Mutating a minibinder against the 18 kDa Sin3-associated polypeptide

The target was the 18 kDa Sin3-associated polypeptide from the plant group Euphyllophyta, or possibly one domain of it: MSDGGKRQGGRALPPPPRGPPPPPPSRPRLEPVDREKTCPLLLRVFTKIGGHHSMEDFAVRGKEPKDEVQIYTWKDATLRELTDLVKEVAPAARRRNAKLSFAFVFPDKNGRFKVQEVGKTLSYGNGRLDDGKALAELGFEIGDYLDVAIV

The starting binder, a helical protein of 91 residues, was: QKSIHEELIELWEKAPELFEENPELKEKRRKLIRKFEDLMALREMNRAMAKLEGRDPVPSPELKEFEKEFKEDYEEFYKELKEQYEKYEKQ

The binder's first helix lay along target residues Lys37 to Leu42 and reached Ile142 and Gly143. Its second helix crossed target Arg35, Glu36, Pro40 and the Tyr72 to Trp74 stretch, continuing to the target helix carrying Asp84, Leu85 and Glu88. The binder's following loop met target Arg94, and its third helix returned to target Tyr72 and Pro40.

Every structure and outcome here came from computational prediction, with nothing measured in an assay. Each variant carried two binder mutations and was compared with the running best, initially the starting design.

1. The first change was His5Tyr with Arg43Val, and the predicted hold on the target was far looser. Binder His5 had rested against target Leu42, and binder Arg43 against target Leu85 and Glu88. The variant could not be placed reliably on the target, so no new contacts could be read and neither mutation could be singled out.

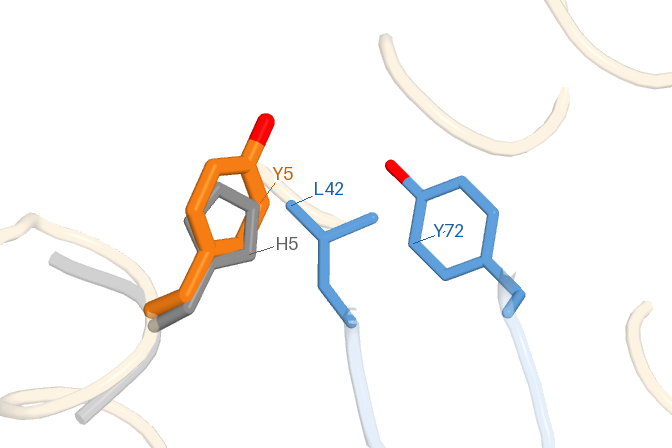
His5Tyr is shown near target Leu42 and Tyr72, with the old side chain gray, the new one orange and target residues blue. Dashes in these pictures mark polar contacts in a single prediction; a bond that most other predictions lack is treated as absent in the text.

2. Predicted binding strength for the Ile33Arg and Phe36Trp variant was lower than for the running best. Binder Arg33 hydrogen-bonded to the backbone of target Arg35 and reached Trp74, but left Glu36. Binder Trp36 kept the phenylalanine's target neighbors (Pro40, Tyr72, Thr73 and Trp74) and added a hydrogen bond to the Tyr72 backbone. Farther away, binder Asp56 lost its salt bridge to target Arg94. Extra hydrogen bonds were no guarantee of improvement.

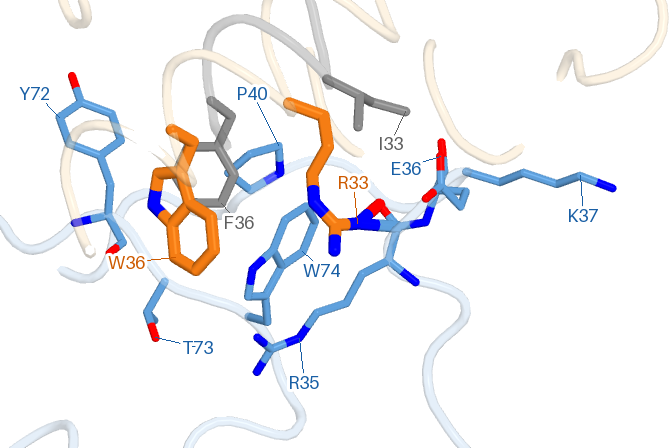
Phe36Trp and Ile33Arg are shown with target Arg35, Glu36, Pro40, Tyr72 and Trp74.

3. When His5Ser and Ile9Ser went into the binder's first helix, predicted affinity rose. Ser5 stayed against target Leu42 and hydrogen-bonded to its backbone, while Ser9 kept target Cys39 and Ile142 but gave up Leu41. Binder Trp12 gained target Pro40, and binder Glu67 reached target Tyr72. Smaller side chains may have let the helix settle more comfortably, though their separate effects were unknown. This variant became the running best.

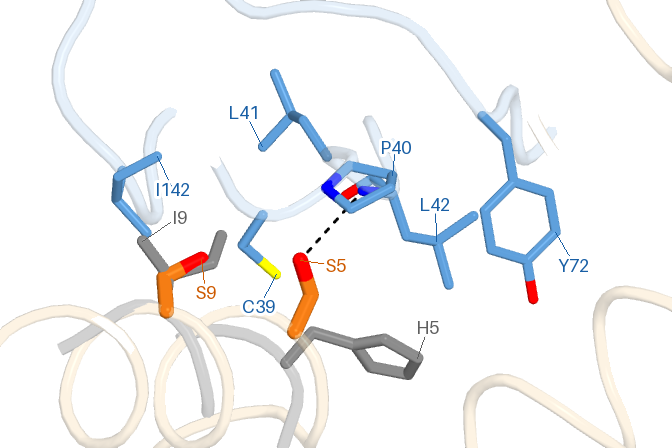
Ile9Ser and His5Ser are shown with target Cys39, Leu41, Leu42 and Ile142.

4. Once Arg29Lys and Pro59Tyr were introduced, the design became a weaker binder in the prediction. Binder Lys29 only grazed target Glu36. In the binder's loop, Pro59 had leaned on target Glu88; Tyr59 made a backbone hydrogen bond there and touched target Val89. However, the salt bridges from binder Arg47 to target Glu88 and from binder Asp56 to target Arg94 both disappeared. The rigid proline may have helped keep this region aligned.

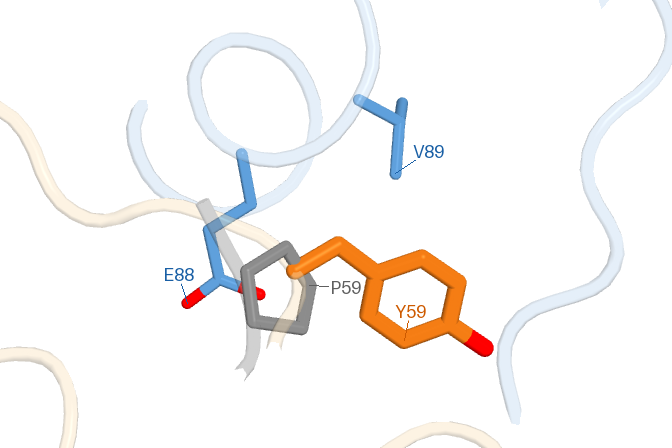
Pro59Tyr is shown with target Glu88 and Val89.

5. The model suggested that Phe36Trp with Arg43Val left affinity far lower than before. Binder Phe36 had sat among target Pro40, Tyr72, Thr73 and Trp74, while binder Arg43 had touched target Leu85 and formed a salt bridge with Glu88. No trustworthy binding arrangement emerged. Both variants containing Val43 had now ended this way, hinting that a short, uncharged side chain could not replace the arginine.

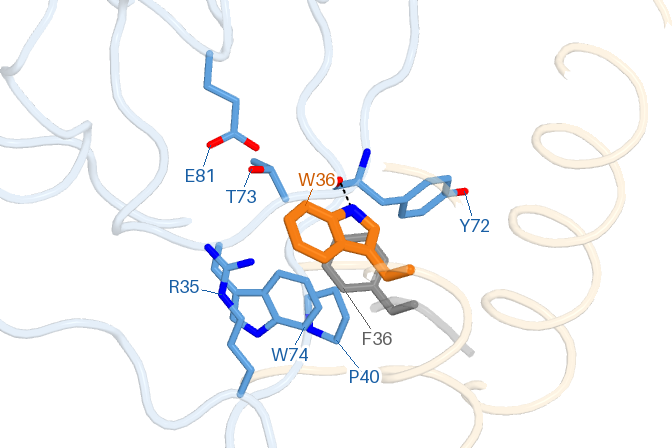
Phe36Trp is shown with target Pro40, Tyr72, Thr73 and Trp74.

6. The next change, Ser5Tyr with Ile33Met, loosened the predicted hold. Binder Tyr5 spread over target Cys39, Leu41, Leu42 and Ile142, but lost the serine's hydrogen bond to the Leu42 backbone. Binder Met33 kept target Trp74 and exchanged Glu36 for Pro40. Broader coverage did not pay, perhaps because a ring at position 5 kept the helix from seating well.

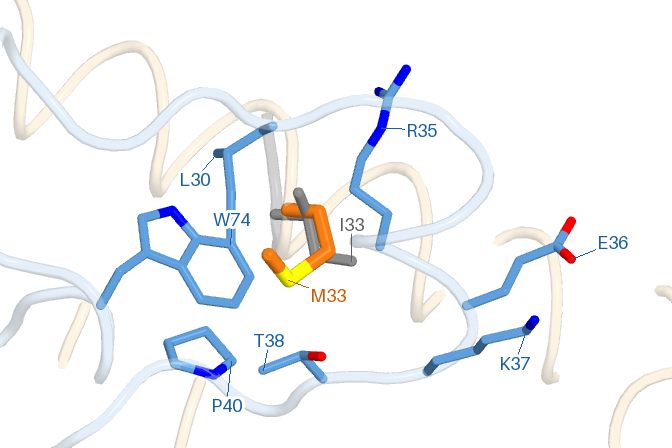
Ile33Met is shown with target Glu36, Pro40 and Trp74.

7. Computed binding strength for the Glu6Asp and Asp56Ser variant seemed level with the running best, which was kept. Binder Asp6 stayed beside target Ile142 and hydrogen-bonded to the backbone of Gly143, a residue the glutamate had simply touched. Binder Ser56 still met target Arg94, without the salt bridge, and the bridge between binder Arg47 and target Glu88 also went. Either these charge pairs mattered little or the new hydrogen bond offset them.

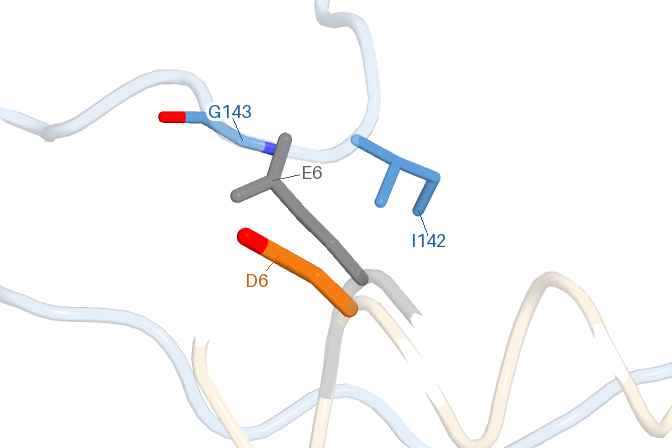
Glu6Asp is shown with target Ile142 and Gly143.

8. With Phe36Leu and Glu76Ala in the binder, predicted affinity rose. Leu36 touched the same target residues as the phenylalanine: Pro40, Tyr72, Thr73 and Trp74. Binder position 76 had no consistent target contact in either form, and some contacts elsewhere lapsed, so the contacts did not explain the gain. Leucine may have fitted better than a rigid ring, or alanine may have stabilized the third helix. Both mutations were carried forward.

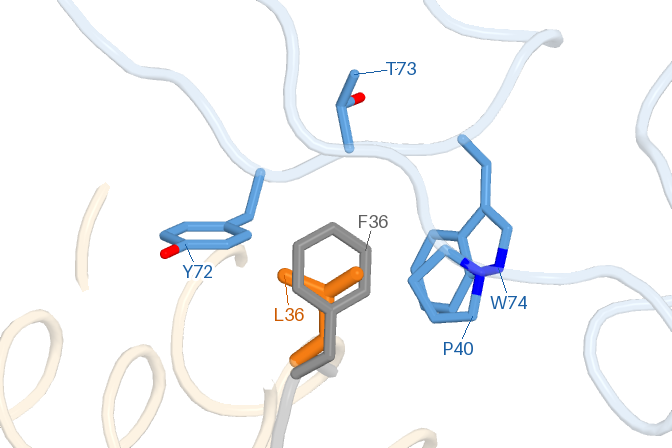
Phe36Leu is shown with target Pro40, Tyr72, Thr73 and Trp74, with the old binder laid onto the new pose.

9. Once Ser5Phe and Lys71Phe were introduced, the design was predicted to be a much weaker binder. Binder Phe5 touched target Leu42 without the serine's hydrogen bond, and binder Phe71 lay against target Tyr72, as the lysine had. Binder Trp12 moved its backbone hydrogen bond from target Lys37 to Glu36, and binder Leu36 lost target Thr73. Bulk at position 5 was again a suspect, although position 71 could have contributed.

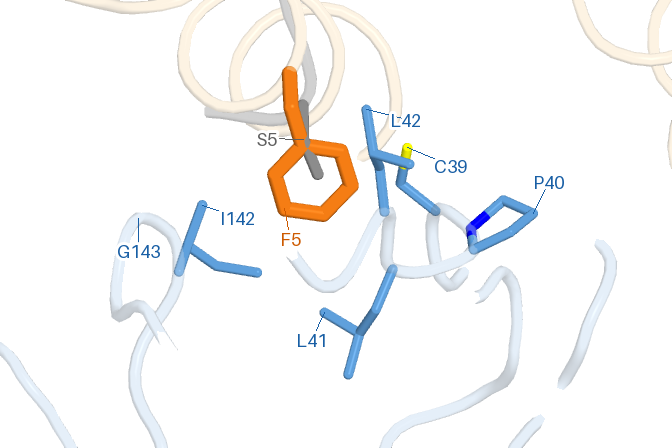
Ser5Phe is shown with target Cys39, Leu41, Leu42 and Ile142.

10. The model suggested that Ser5Gly with Glu53Asp left affinity about where it was, and the running best stood. Binder Gly5 only brushed target Leu42, and binder position 53 remained out of regular contact. Binder Tyr74 lost target Pro40. Since the serine's hydrogen bond vanished at no evident cost, smallness probably mattered more at position 5 than the hydroxyl did.

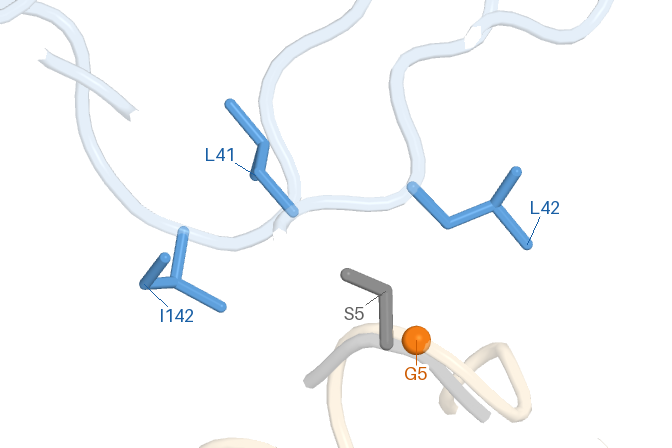
Ser5Gly is shown with target Leu41, Leu42 and Ile142.

11. Changing the binder by Ser9Tyr and Glu69Trp made its predicted hold neither tighter nor looser, and neither mutation was kept. Binder Tyr9 retained target Ile142 and added Cys39, while position 69 made no lasting contact before or after. Binder Ile33 and Met40 both lost target Trp74. Position 9 evidently had room for a ring, so the gain in variant 3 was unlikely to reflect a strict size limit there.

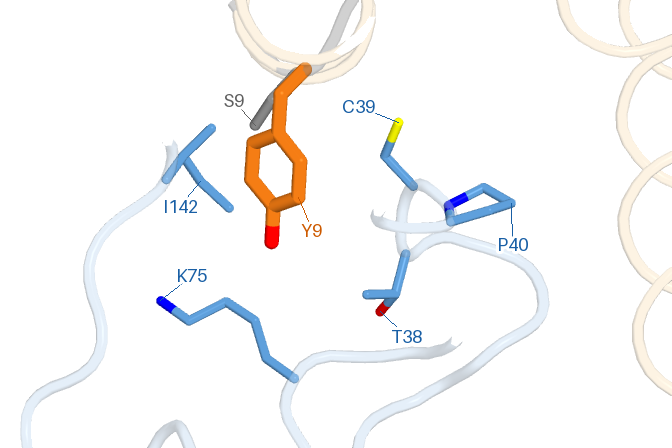
Ser9Tyr is shown with target Cys39, Pro40 and Ile142.

12. Predicted binding strength for the Arg43Tyr and Tyr74Ile variant was far below the running best. Binder Tyr43 still touched target Leu85 but could not replace the arginine's salt bridge to Glu88. Binder Tyr74 had lain against target Pro40 and Tyr72, whereas the shorter Ile74 made no dependable contact. Binder Ser5 also left target Leu42. Losing the charge, the aromatic ring or both could have accounted for the drop.

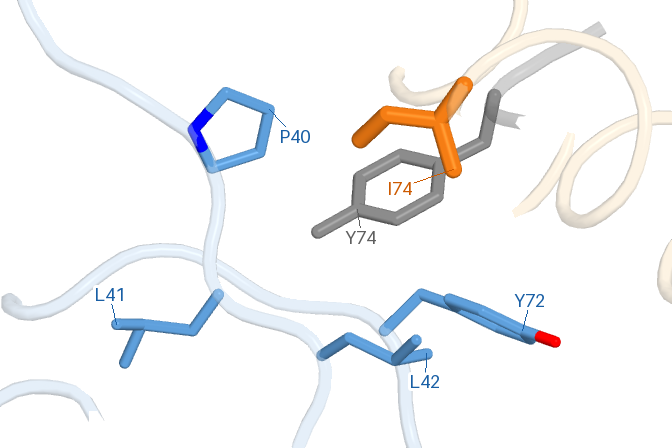
Binder Tyr74Ile is shown with target Pro40, Leu42 and Tyr72.

13. When Glu37Asp and Met40Ile went into the binder's second helix, computed affinity rose. Both original residues had rested against target Trp74. Binder Ile40 kept that contact, while binder Asp37 hydrogen-bonded to Trp74 and formed a salt bridge with target Arg35. The shorter acid apparently placed its carboxylate where both could reach it, although isoleucine's share of the gain was not isolated. This variant became the running best.

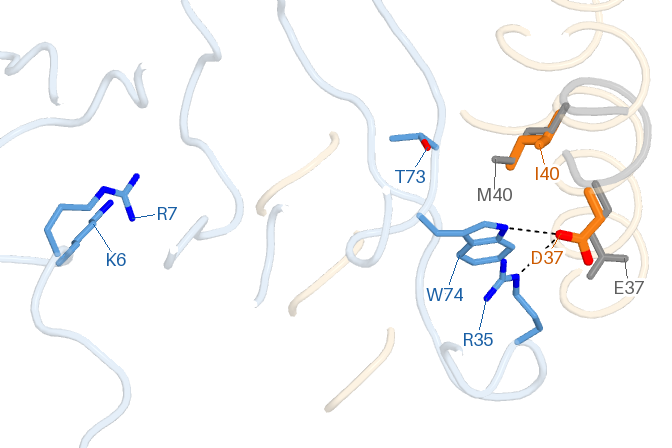
Glu37Asp and Met40Ile are shown with target Arg35, Thr73 and Trp74.

14. Once Leu36Tyr and Tyr74Phe were introduced, the modelled binder became much weaker. Binder Tyr36 hydrogen-bonded to target Thr73 and reached Arg35, but abandoned Pro40 and Tyr72. Binder Phe74 kept target Pro40 and Tyr72 while losing Leu42. The binder sat differently on the target, and its Asp37 lost the hydrogen bond to target Trp74. As with tryptophan earlier, a large ring at position 36 may have fitted poorly.

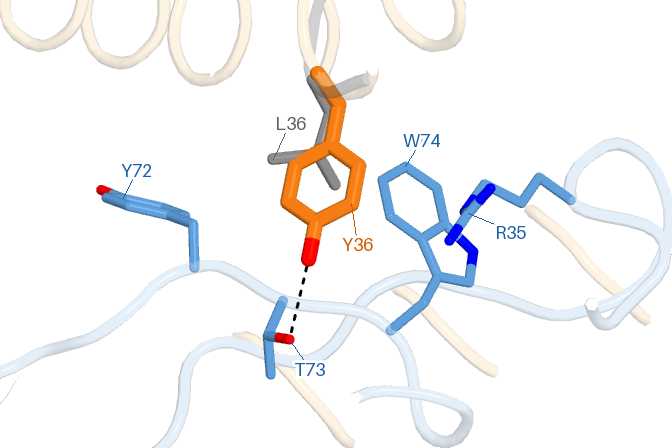
Leu36Tyr is shown with target Arg35, Tyr72, Thr73 and Trp74, with the old binder laid onto the new pose.

15. The model suggested that Trp12Leu with Lys71Met left affinity lower than before. Binder Trp12 had covered target Thr38, Cys39 and Pro40 and hydrogen-bonded to the Lys37 backbone. Leu12, smaller and lacking a side-chain donor, kept only Cys39. Binder Met71 preserved the contact with target Tyr72, making the missing indole the more visible explanation.

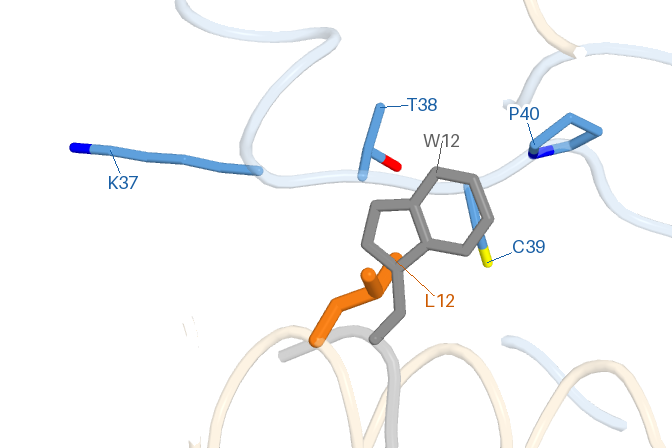
Trp12Leu is shown with target Lys37, Thr38, Cys39 and Pro40.

16. The change of Ser5Val with Lys71Ile loosened the predicted hold. Binder Ser5 by now only skimmed target Leu41, Leu42 and Ile142, and Val5 made firmer contact with the latter two. Binder Ile71 stayed on target Tyr72. However, the binder moved, and its Tyr74 lost target Pro40. Even valine may have been too bulky at position 5, or position 71 may have preferred lysine.

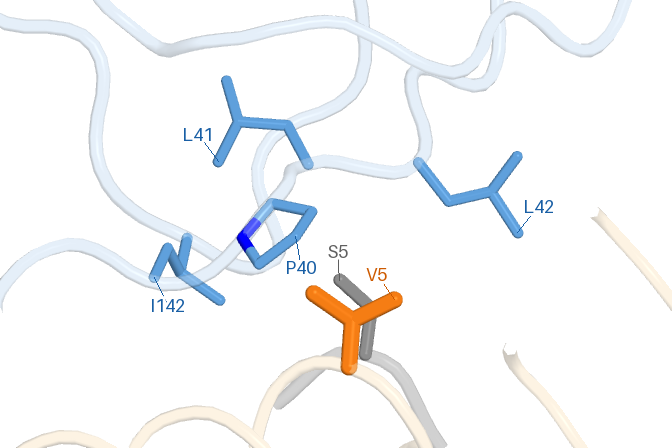
Ser5Val is shown with target Leu41, Leu42 and Ile142.

17. Computed binding strength for the Lys2Asp and Asp56Tyr variant was lower than for the running best. Binder position 2 had no regular target partner either way. Binder Tyr56 lay against target Lys87 and Arg94 without the aspartate's salt bridge, while binder Arg43 lost target Leu85 and binder Pro59 lost target Glu88. Because Ser56 had been tolerated, disturbance by the ring seemed a likelier cause than the lost charge alone.

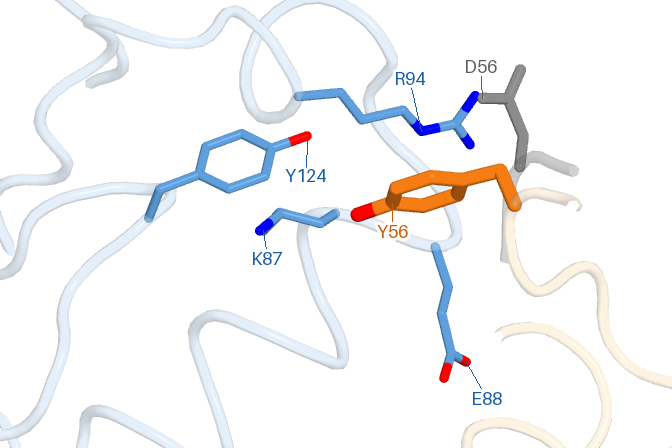
Asp56Tyr is shown with target Lys87, Glu88 and Arg94.

18. When Arg29Leu and Arg47Asn went into the binder, predicted affinity fell sharply. Binder Arg29 had only grazed target Glu36, whereas Leu29 touched target Cys39. Binder Arg47 had met target Asp84 and formed a salt bridge with Glu88; Asn47 offered just a hydrogen bond to Glu88. Binder Arg43 took over that bridge, but the binder moved, its Trp12 losing target Pro40 and its Leu36 losing target Thr73. Either the lost reach at position 47 or the new contact at 29 may have displaced it.

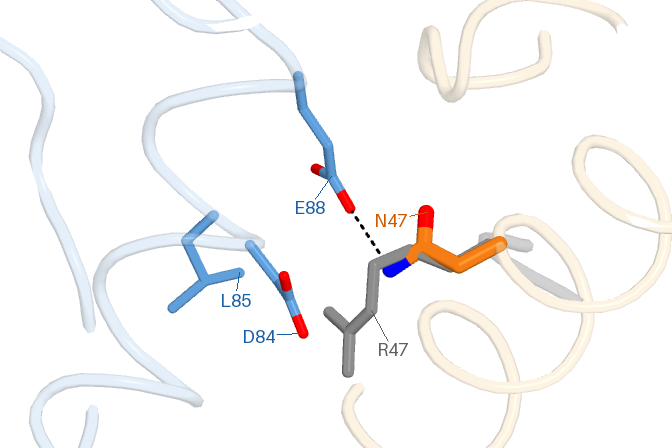
Arg47Asn is shown with target Asp84, Leu85 and Glu88.

The best design overall was variant 13, carrying His5Ser, Ile9Ser, Phe36Leu, Glu37Asp, Met40Ile and Glu76Ala. It was predicted to bind far better than the start, with a confidently modelled interface. Its sequence was: QKSISEELSELWEKAPELFEENPELKEKRRKLIRKLDDLIALREMNRAMAKLEGRDPVPSPELKEFEKEFKEDYEAFYKELKEQYEKYEKQ

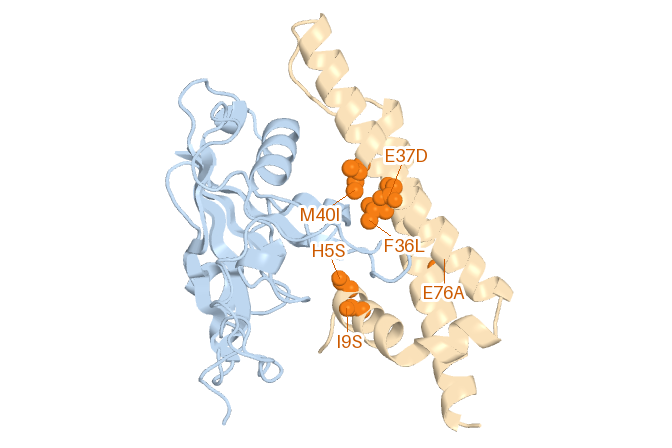
The final complex is shown with the target pale blue, the binder pale orange and the side chains that differ from the start as orange spheres.

Because mutations came in pairs, the preferences at single positions remained inferences. Around target Lys37 to Leu42, the predictions favored tryptophan at binder position 12, supplying a broad surface and a hydrogen bond, and a small residue such as serine or glycine at 5. Binder position 9 was more forgiving. Around target Pro40, Tyr72 and Trp74, they favored leucine at binder position 36, isoleucine at 40 and tyrosine at 74, with aspartate at 37 linking target Arg35 and Trp74. No replacement tested improved on binder Ile33 or Lys71.

Toward the target's acidic helix, the predictions favored long, positive arginines at binder positions 43 and 47. In the final design, Arg43 touched target Leu85 and hydrogen-bonded to the backbone of target Tyr72, while Arg47 paired with target Glu88. Beside target Arg94, aspartate or serine suited binder position 56. The predictions argued against replacing those arginines, shrinking binder Trp12 or Tyr74, and putting bulky rings at binder positions 5, 36, 56 or 59, even where a ring brought new contacts.